# Side-chain swaps in a nanobody against a Burkholderiales Hpt domain

The nanobody covers a mostly helical surface of an Hpt domain-containing protein from Burkholderiales, where aliphatic and aromatic side chains lie alongside polar and charged ones.

Target sequence: MSHTSPSEPPIDLQVLPDLTGCDDAMRDEFLADFRVTASESRDMLRQAMDAGDAAALASAAHRIKSSARYMGAMPLGQMSERLEQAGERADLDGARALLAQWHSEWQRVDGFIAGHLGLG

Starting nanobody: QVQLVESGGGLVQAGGSLRLSCAASGAKYPIGLMTWFRQAPGKEREFVAAVILGLTTATYLPSVKGRFTISRDNAKNTVYLQMSSLKPEDTAVYYCGGADEDYTLPESEIKYWGQGTQVTVSS

Co-folded model of the target and the binder:
Amino acid sequence: MSHTSPSEPPIDLQVLPDLTGCDDAMRDEFLADFRVTASESRDMLRQAMDAGDAAALASAAHRIKSSARYMGAMPLGQMSERLEQAGERADLDGARALLAQWHSEWQRVDGFIAGHLGLG
Amino acid sequence: QVQLVESGGGLVQAGGSLRLSCAASGAKYPIGLMTWFRQAPGKEREFVAAVILGLTTATYLPSVKGRFTISRDNAKNTVYLQMSSLKPEDTAVYYCGGADEDYTLPESEIKYWGQGTQVTVSS
């Protein structure tokens, strides 16, 4: 099996409409909220890591995991699940490595939403 | 196991108000996506409003925006739809639907459905 990995889009825009029957404008309202609330959760992830607070890390990661899945941001959702599990285990060294990957994926997600919504 | 039960439907005159409730039972955790749909006779089911655990906003079908408000009480695992300024075209069976946090792509379906509650708006 050839291993060719073209860049996947960070969000599958059809997940929520396929799930609910909402239209594109309704989905886009959720995307705008997700961009804001996930950015706040990103800040909470950073704060938890700086404080060595594994429980806060798990809690912030859990919130992003759930909303990311419904928005169709499945790679971010998967990375958030791994962060949540690391926090639940109090594995802050493992979490630090995962957080770097998470930040890279979040940047892809945030840029995609901004471009999709015309927000720059 | 998870069961959704709607209540609060009925007959109301145009301009009136109703409050629908959707109570979830048998769930171990709050339902991640809670959605109201409606289906008028001879029409396909349509999205009305939704809330997603972890997000702070709700979204609405444009024809009901400003008239309907969805809210949830996570402690009671219950979602509400406050309907005001009702119009005859709002007449439909209203259903609540939910999906839990564990679904994965490409699975795109509401897993839990209520039985529906009839809303009839007379002119």

At the start, CDR1 rests on target Leu19, Thr20 and Tyr70, CDR2 covers the area around Phe30 and Asp33, and CDR3 reaches Val15 and the stretch from His62 to Met74. Numbering is sequential along each chain, with no antibody scheme.

All structures here are modeled, so every effect on binding is a prediction rather than a measurement. Each mutant is built on and compared with the parent, meaning the best design so far.

## L105S/I110V

As far as predicted binding goes, L105S/I110V is detrimental. In CDR3, Leu105 lies against target Val15 and Met74, and Ile110 against target Leu19. Neither smaller replacement keeps a lasting contact, and the binder's Leu33 and Ile52 also lose some packing. Reduced hydrophobic coverage is the likely cause, and the parent stays.

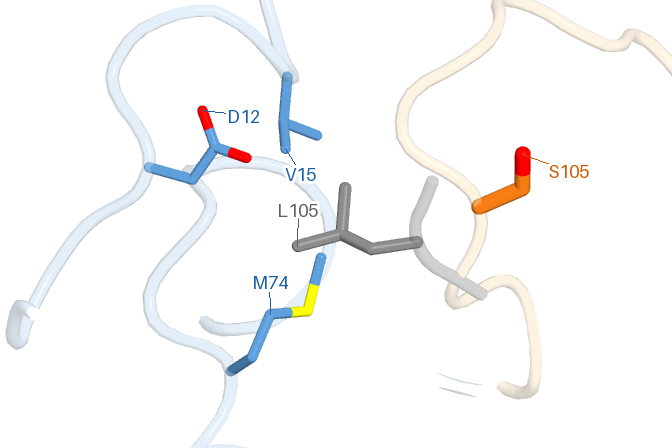
L105S near target Asp12, Val15 and Met74, with the old side chain gray, the new one orange and target residues blue. These views use one predicted model apiece and draw its polar contacts as dashes; the text follows the consensus of the predictions, so the two can differ.

## T56S/L105G

Following T56S/L105G, predicted binding is enhanced. Ser56 in CDR2 keeps threonine's backbone and side-chain hydrogen bonds to target Asp33, while Gly105 only grazes target Met74. These contacts don't explain the gain. Leu105 does look dispensable, which suggests that the previous mutant suffers from Val110 or from serine specifically at 105. Both swaps carry forward.

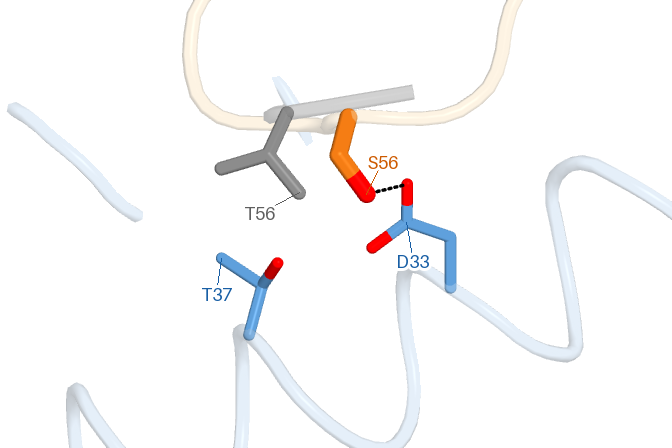
T56S beside target Asp33 and Thr37.

## L33I/T35V/S56D

Variant L33I/T35V/S56D is predicted to bind about as well as the parent. In CDR1, Ile33 keeps leucine's partners except target Leu16, and Val35 settles against target Thr20. Asp56 retains the backbone hydrogen bond to target Asp33 but trades the hydroxyl's bond for a nearby like charge. Gains and losses may cancel, and the swaps are dropped.

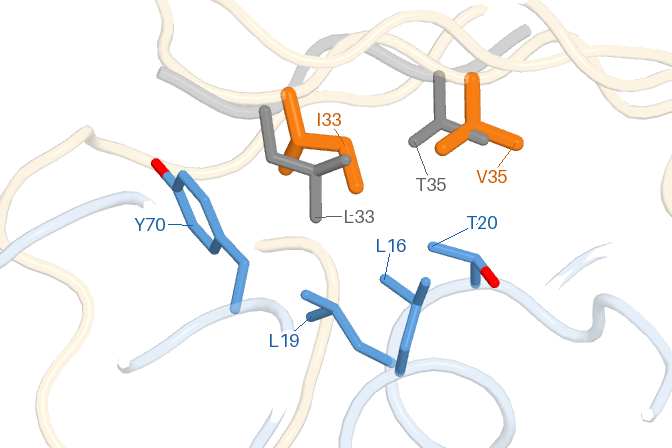
L33I/T35V with target Leu16, Leu19, Thr20 and Tyr70.

## M34W/Y103F/E107S

The M34W/Y103F/E107S variant's computed affinity increases. Phe103 in CDR3 still meets target Val15, Arg69 and Tyr70, and now contacts Leu19 in place of Met74. A ring without a hydroxyl plausibly suits this largely nonpolar patch. Binder positions 34 and 107 make no stable target contact before or after, though they could act indirectly. This becomes the parent.

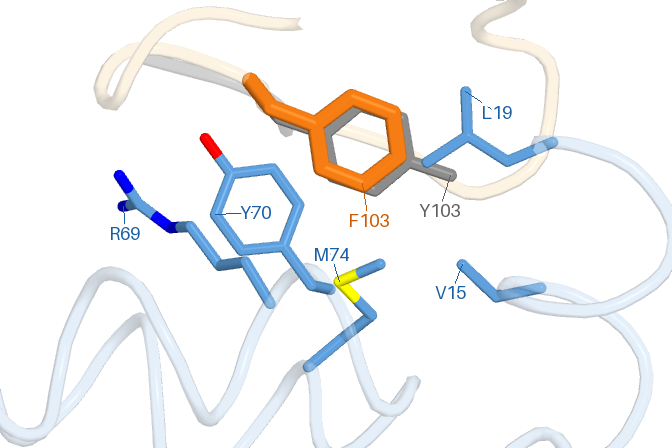
Y103F among target Val15, Leu19, Arg69, Tyr70 and Met74.

## L55N/T59W

In silico, the L55N/T59W variant's affinity declines sharply. Leu55 in CDR2 nestles against target Asp33, Phe34 and Thr37, whereas asparagine hydrogen-bonds to target Ser67 and the Arg63 backbone. Trp59 keeps target Phe30 but exchanges Met26 for Met71. The nanobody shifts, and its framework Phe47 leaves target Gly21 and Cys22. The new bonds apparently cannot replace the original fit, so the parent stands.

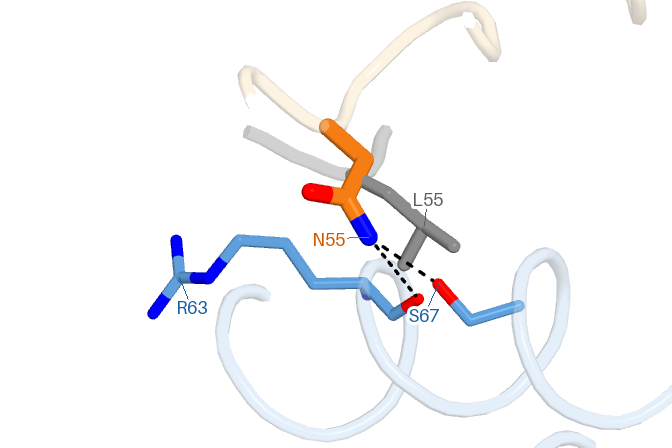
L55N near target Arg63 and Ser67, with the old binder overlaid on the new pose.

## I52R/L53F/S56G

For predicted binding, I52R/L53F/S56G is severely detrimental. In the parent's CDR2, Ile52 sits against target Leu16, Phe30 and Tyr70, Leu53 skims Ser67, and Ser56 bonds to Asp33. The mutant cannot be placed reliably, so its contacts are unknown. A long, charged arginine in a hydrophobic site is a reasonable suspect. Nothing is kept.

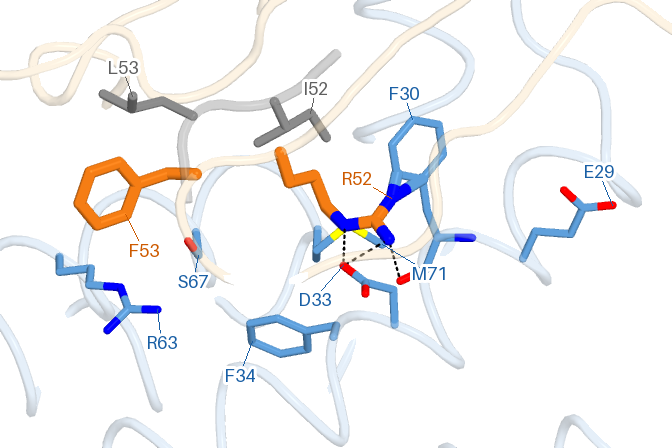
I52R/L53F with nearby target residues, including Phe30, Asp33, Arg63 and Ser67.

## L55T/S56A

After L55T/S56A, modeled binding is reduced. The shorter Thr55 loses target Phe34 and only brushes Asp33 and Thr37. Ala56, lacking a hydroxyl, holds target Asp33 through its backbone alone, and neighboring Thr57 loses its own backbone bond to that residue. Thinner packing and weaker hydrogen bonding may both contribute. The parent is unchanged.

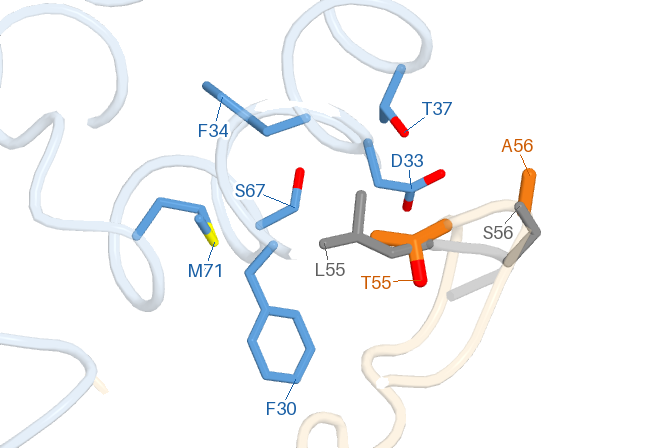
L55T/S56A facing target residues that include Asp33, Phe34 and Thr37.

## T57P/D100E/E101R

Variant T57P/D100E/E101R behaves as a compromised binder in the model. Proline has neither an amide hydrogen nor a hydroxyl, so binder position 57 gives up its hydrogen bonds to target Asp33, and Ser56 loses its side-chain bond too. In CDR3, Glu100 and Arg101 preserve the backbone bonds to target Tyr70, and Arg101 still bonds to target His62. That points toward the proline, without isolating it. All three are discarded.

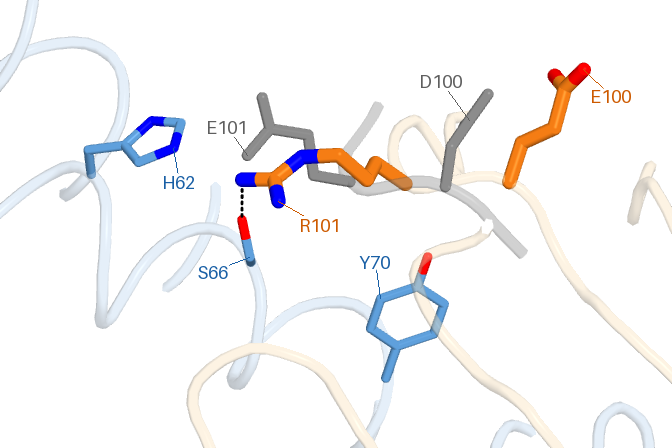
D100E/E101R beside target His62, Ser66 and Tyr70.

## I52V/F103K

The I52V/F103K variant's predicted affinity decreases. Val52, a carbon shorter, holds target Phe30 and Tyr70 but misses Leu16. Lys103 abandons the ring's patch, leaving a glancing contact with target Arg69. New hydrogen bonds elsewhere, such as binder Glu101 to target Ser66, seem insufficient to offset the lost nonpolar surface. The parent remains.

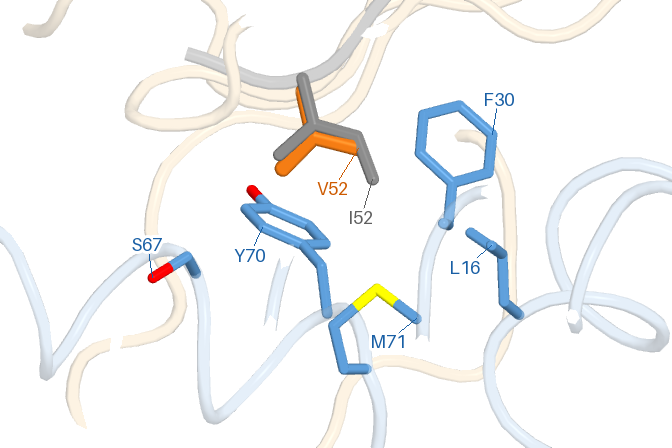
I52V amid target Leu16, Phe30, Ser67, Tyr70 and Met71.

## L53S/G54H

In silico, the L53S/G54H variant's affinity is on par with the parent's. In CDR2, Ser53 skims target Ser67 just as leucine does. Gly54 hardly reaches target Thr37, while histidine leans on Arg63. That gain may be offset as binder Ile52 loses target Leu16 and binder Glu101 loses its backbone bond to Tyr70. Neither swap is retained.

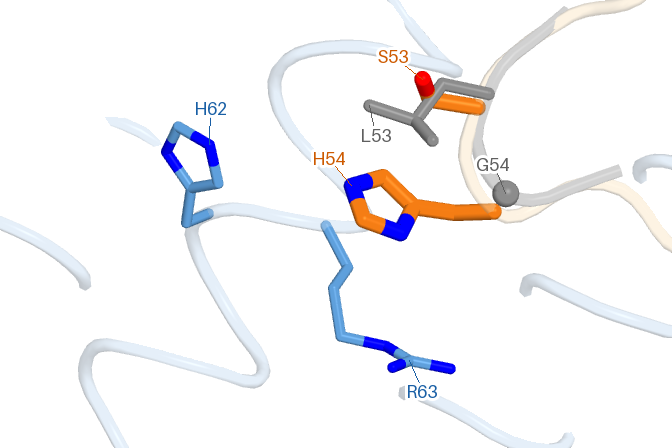
L53S/G54H next to target His62 and Arg63.

## I52Q/F103P

Where predicted binding is concerned, I52Q/F103P is strongly detrimental. Gln52 loses target Leu16 and puts a polar amide beside Phe30 and Tyr70. Pro103 gives up the aromatic packing, only grazing target Arg69 and Glu81, and may also distort CDR3. Weakening both hydrophobic sites probably explains the drop, and the parent is kept.

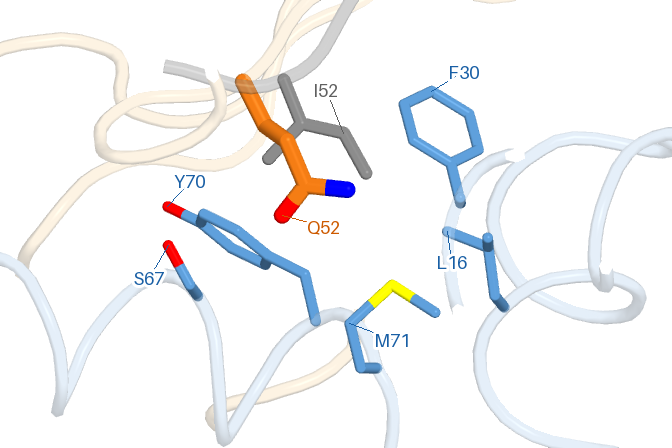
I52Q with target Leu16, Phe30, Ser67, Tyr70 and Met71.

## L33V/I52Q

Following L33V/I52Q, expected binding is greatly reduced. The parent's Leu33 and Ile52 share target Tyr70 and together cover Leu16, Leu19, Thr20 and Phe30. No trustworthy arrangement emerges for the mutant, but shrinking one side chain and making the other polar presumably undermines that cluster, even with binder Phe103 intact. The pair is set aside.

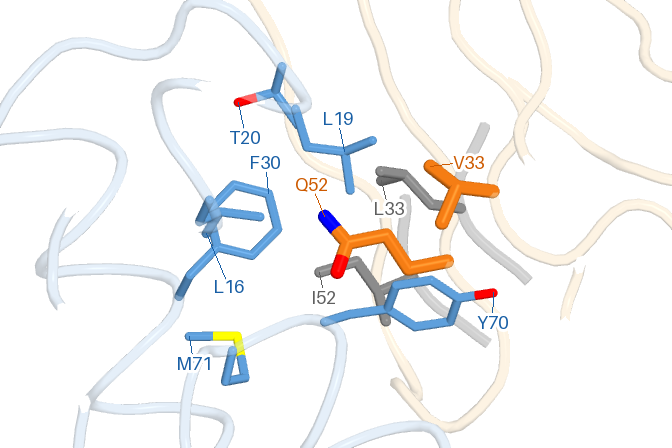
L33V/I52Q with target residues including Leu16, Leu19, Phe30 and Tyr70.

## I52W/T57D

Variant I52W/T57D is predicted to be a badly compromised binder. Its placement is too uncertain to read contacts from. Tryptophan may be too bulky for isoleucine's site, and Asp57 would set a negative charge where threonine hydrogen-bonds to target Asp33. Either could be responsible, and neither goes forward.

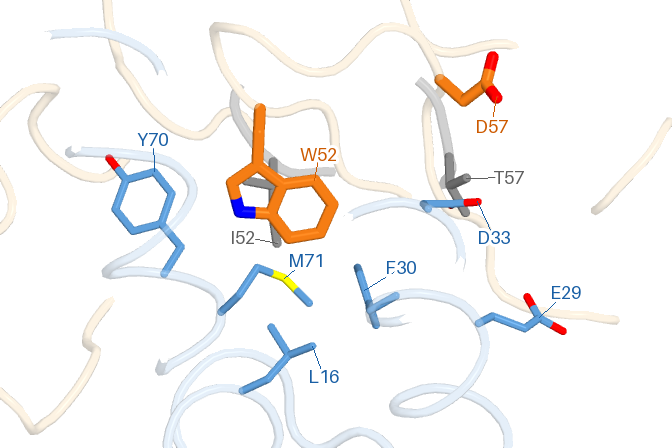
I52W/T57D near target residues including Glu29, Phe30, Asp33 and Tyr70.

## L33H/A99Q

The L33H/A99Q variant's modeled affinity decreases. His33 keeps target Tyr70 and hydrogen-bonds to Ser66, but leaves Leu19 and Thr20. In CDR3, Gln99 rests on target Tyr70 without alanine's backbone bond to it. Binder Phe47 also slips off target Gly21 and Cys22. The new contacts appear to be a poor trade, so the parent holds.

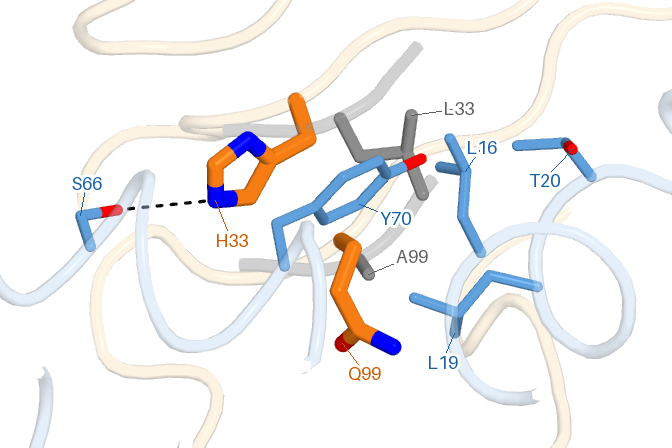
L33H/A99Q with target Leu16, Leu19, Thr20, Ser66 and Tyr70.

## G54Y/A99T

In silico, the G54Y/A99T variant's affinity improves over the parent's. Where glycine offers no side chain, Tyr54 lays a ring against target His62, Arg63 and Ser66, a wider reach than histidine manages. Thr99 keeps the backbone bond to target Tyr70 and adds packing against it. Either or both may help by extending the interface, and both are adopted.

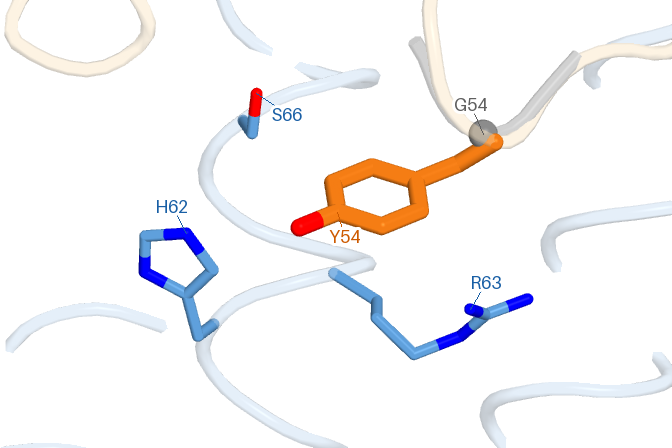
G54Y beside target His62, Arg63 and Ser66.

## The best design: M34W/G54Y/T56S/A99T/Y103F/L105G/E107S

This combination is predicted to bind far better than the starting nanobody, and its interface is modeled with confidence.

Final sequence: QVQLVESGGGLVQAGGSLRLSCAASGAKYPIGLWTWFRQAPGKEREFVAAVILYLSTATYLPSVKGRFTISRDNAKNTVYLQMSSLKPEDTAVYYCGGTDEDFTGPSSEIKYWGQGTQVTVSS

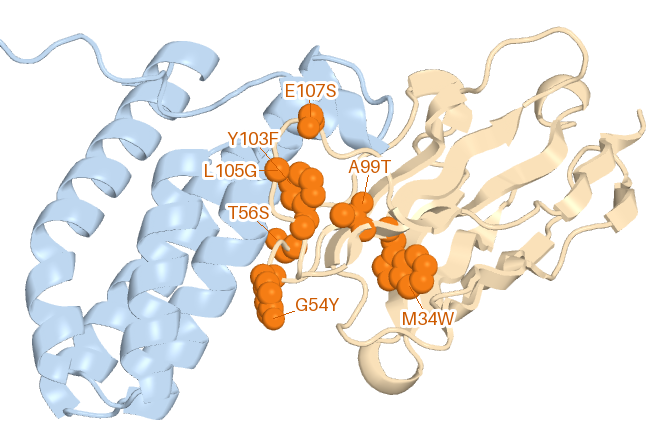
The whole final complex, with the target pale blue, the binder pale orange and side chains that differ from the start as orange spheres.

## What this target wants from a binder

The predictions favor a hydrophobic center: medium aliphatic side chains at binder positions 33 and 52 and phenylalanine at 103, together covering target Val15, Leu16, Leu19, Phe30 and Tyr70. Binder Leu55 and probably Ile110 are worth keeping. Since every mutant combines swaps, these preferences are inferences.

Around that center, the models favor small hydroxyl residues at binder positions 56 and 57 for target Asp33, and CDR3 backbone hydrogen bonds to target Tyr70. Tyrosine at binder position 54, paired with threonine at 99, broadens the packing, while 53 and 105 seem not to need leucine.

The predictions argue against charged, polar or oversized residues at binder position 52, proline or aspartate at 57, removing the ring at 103, and trading the nonpolar packing at 33 or 55 for new hydrogen bonds.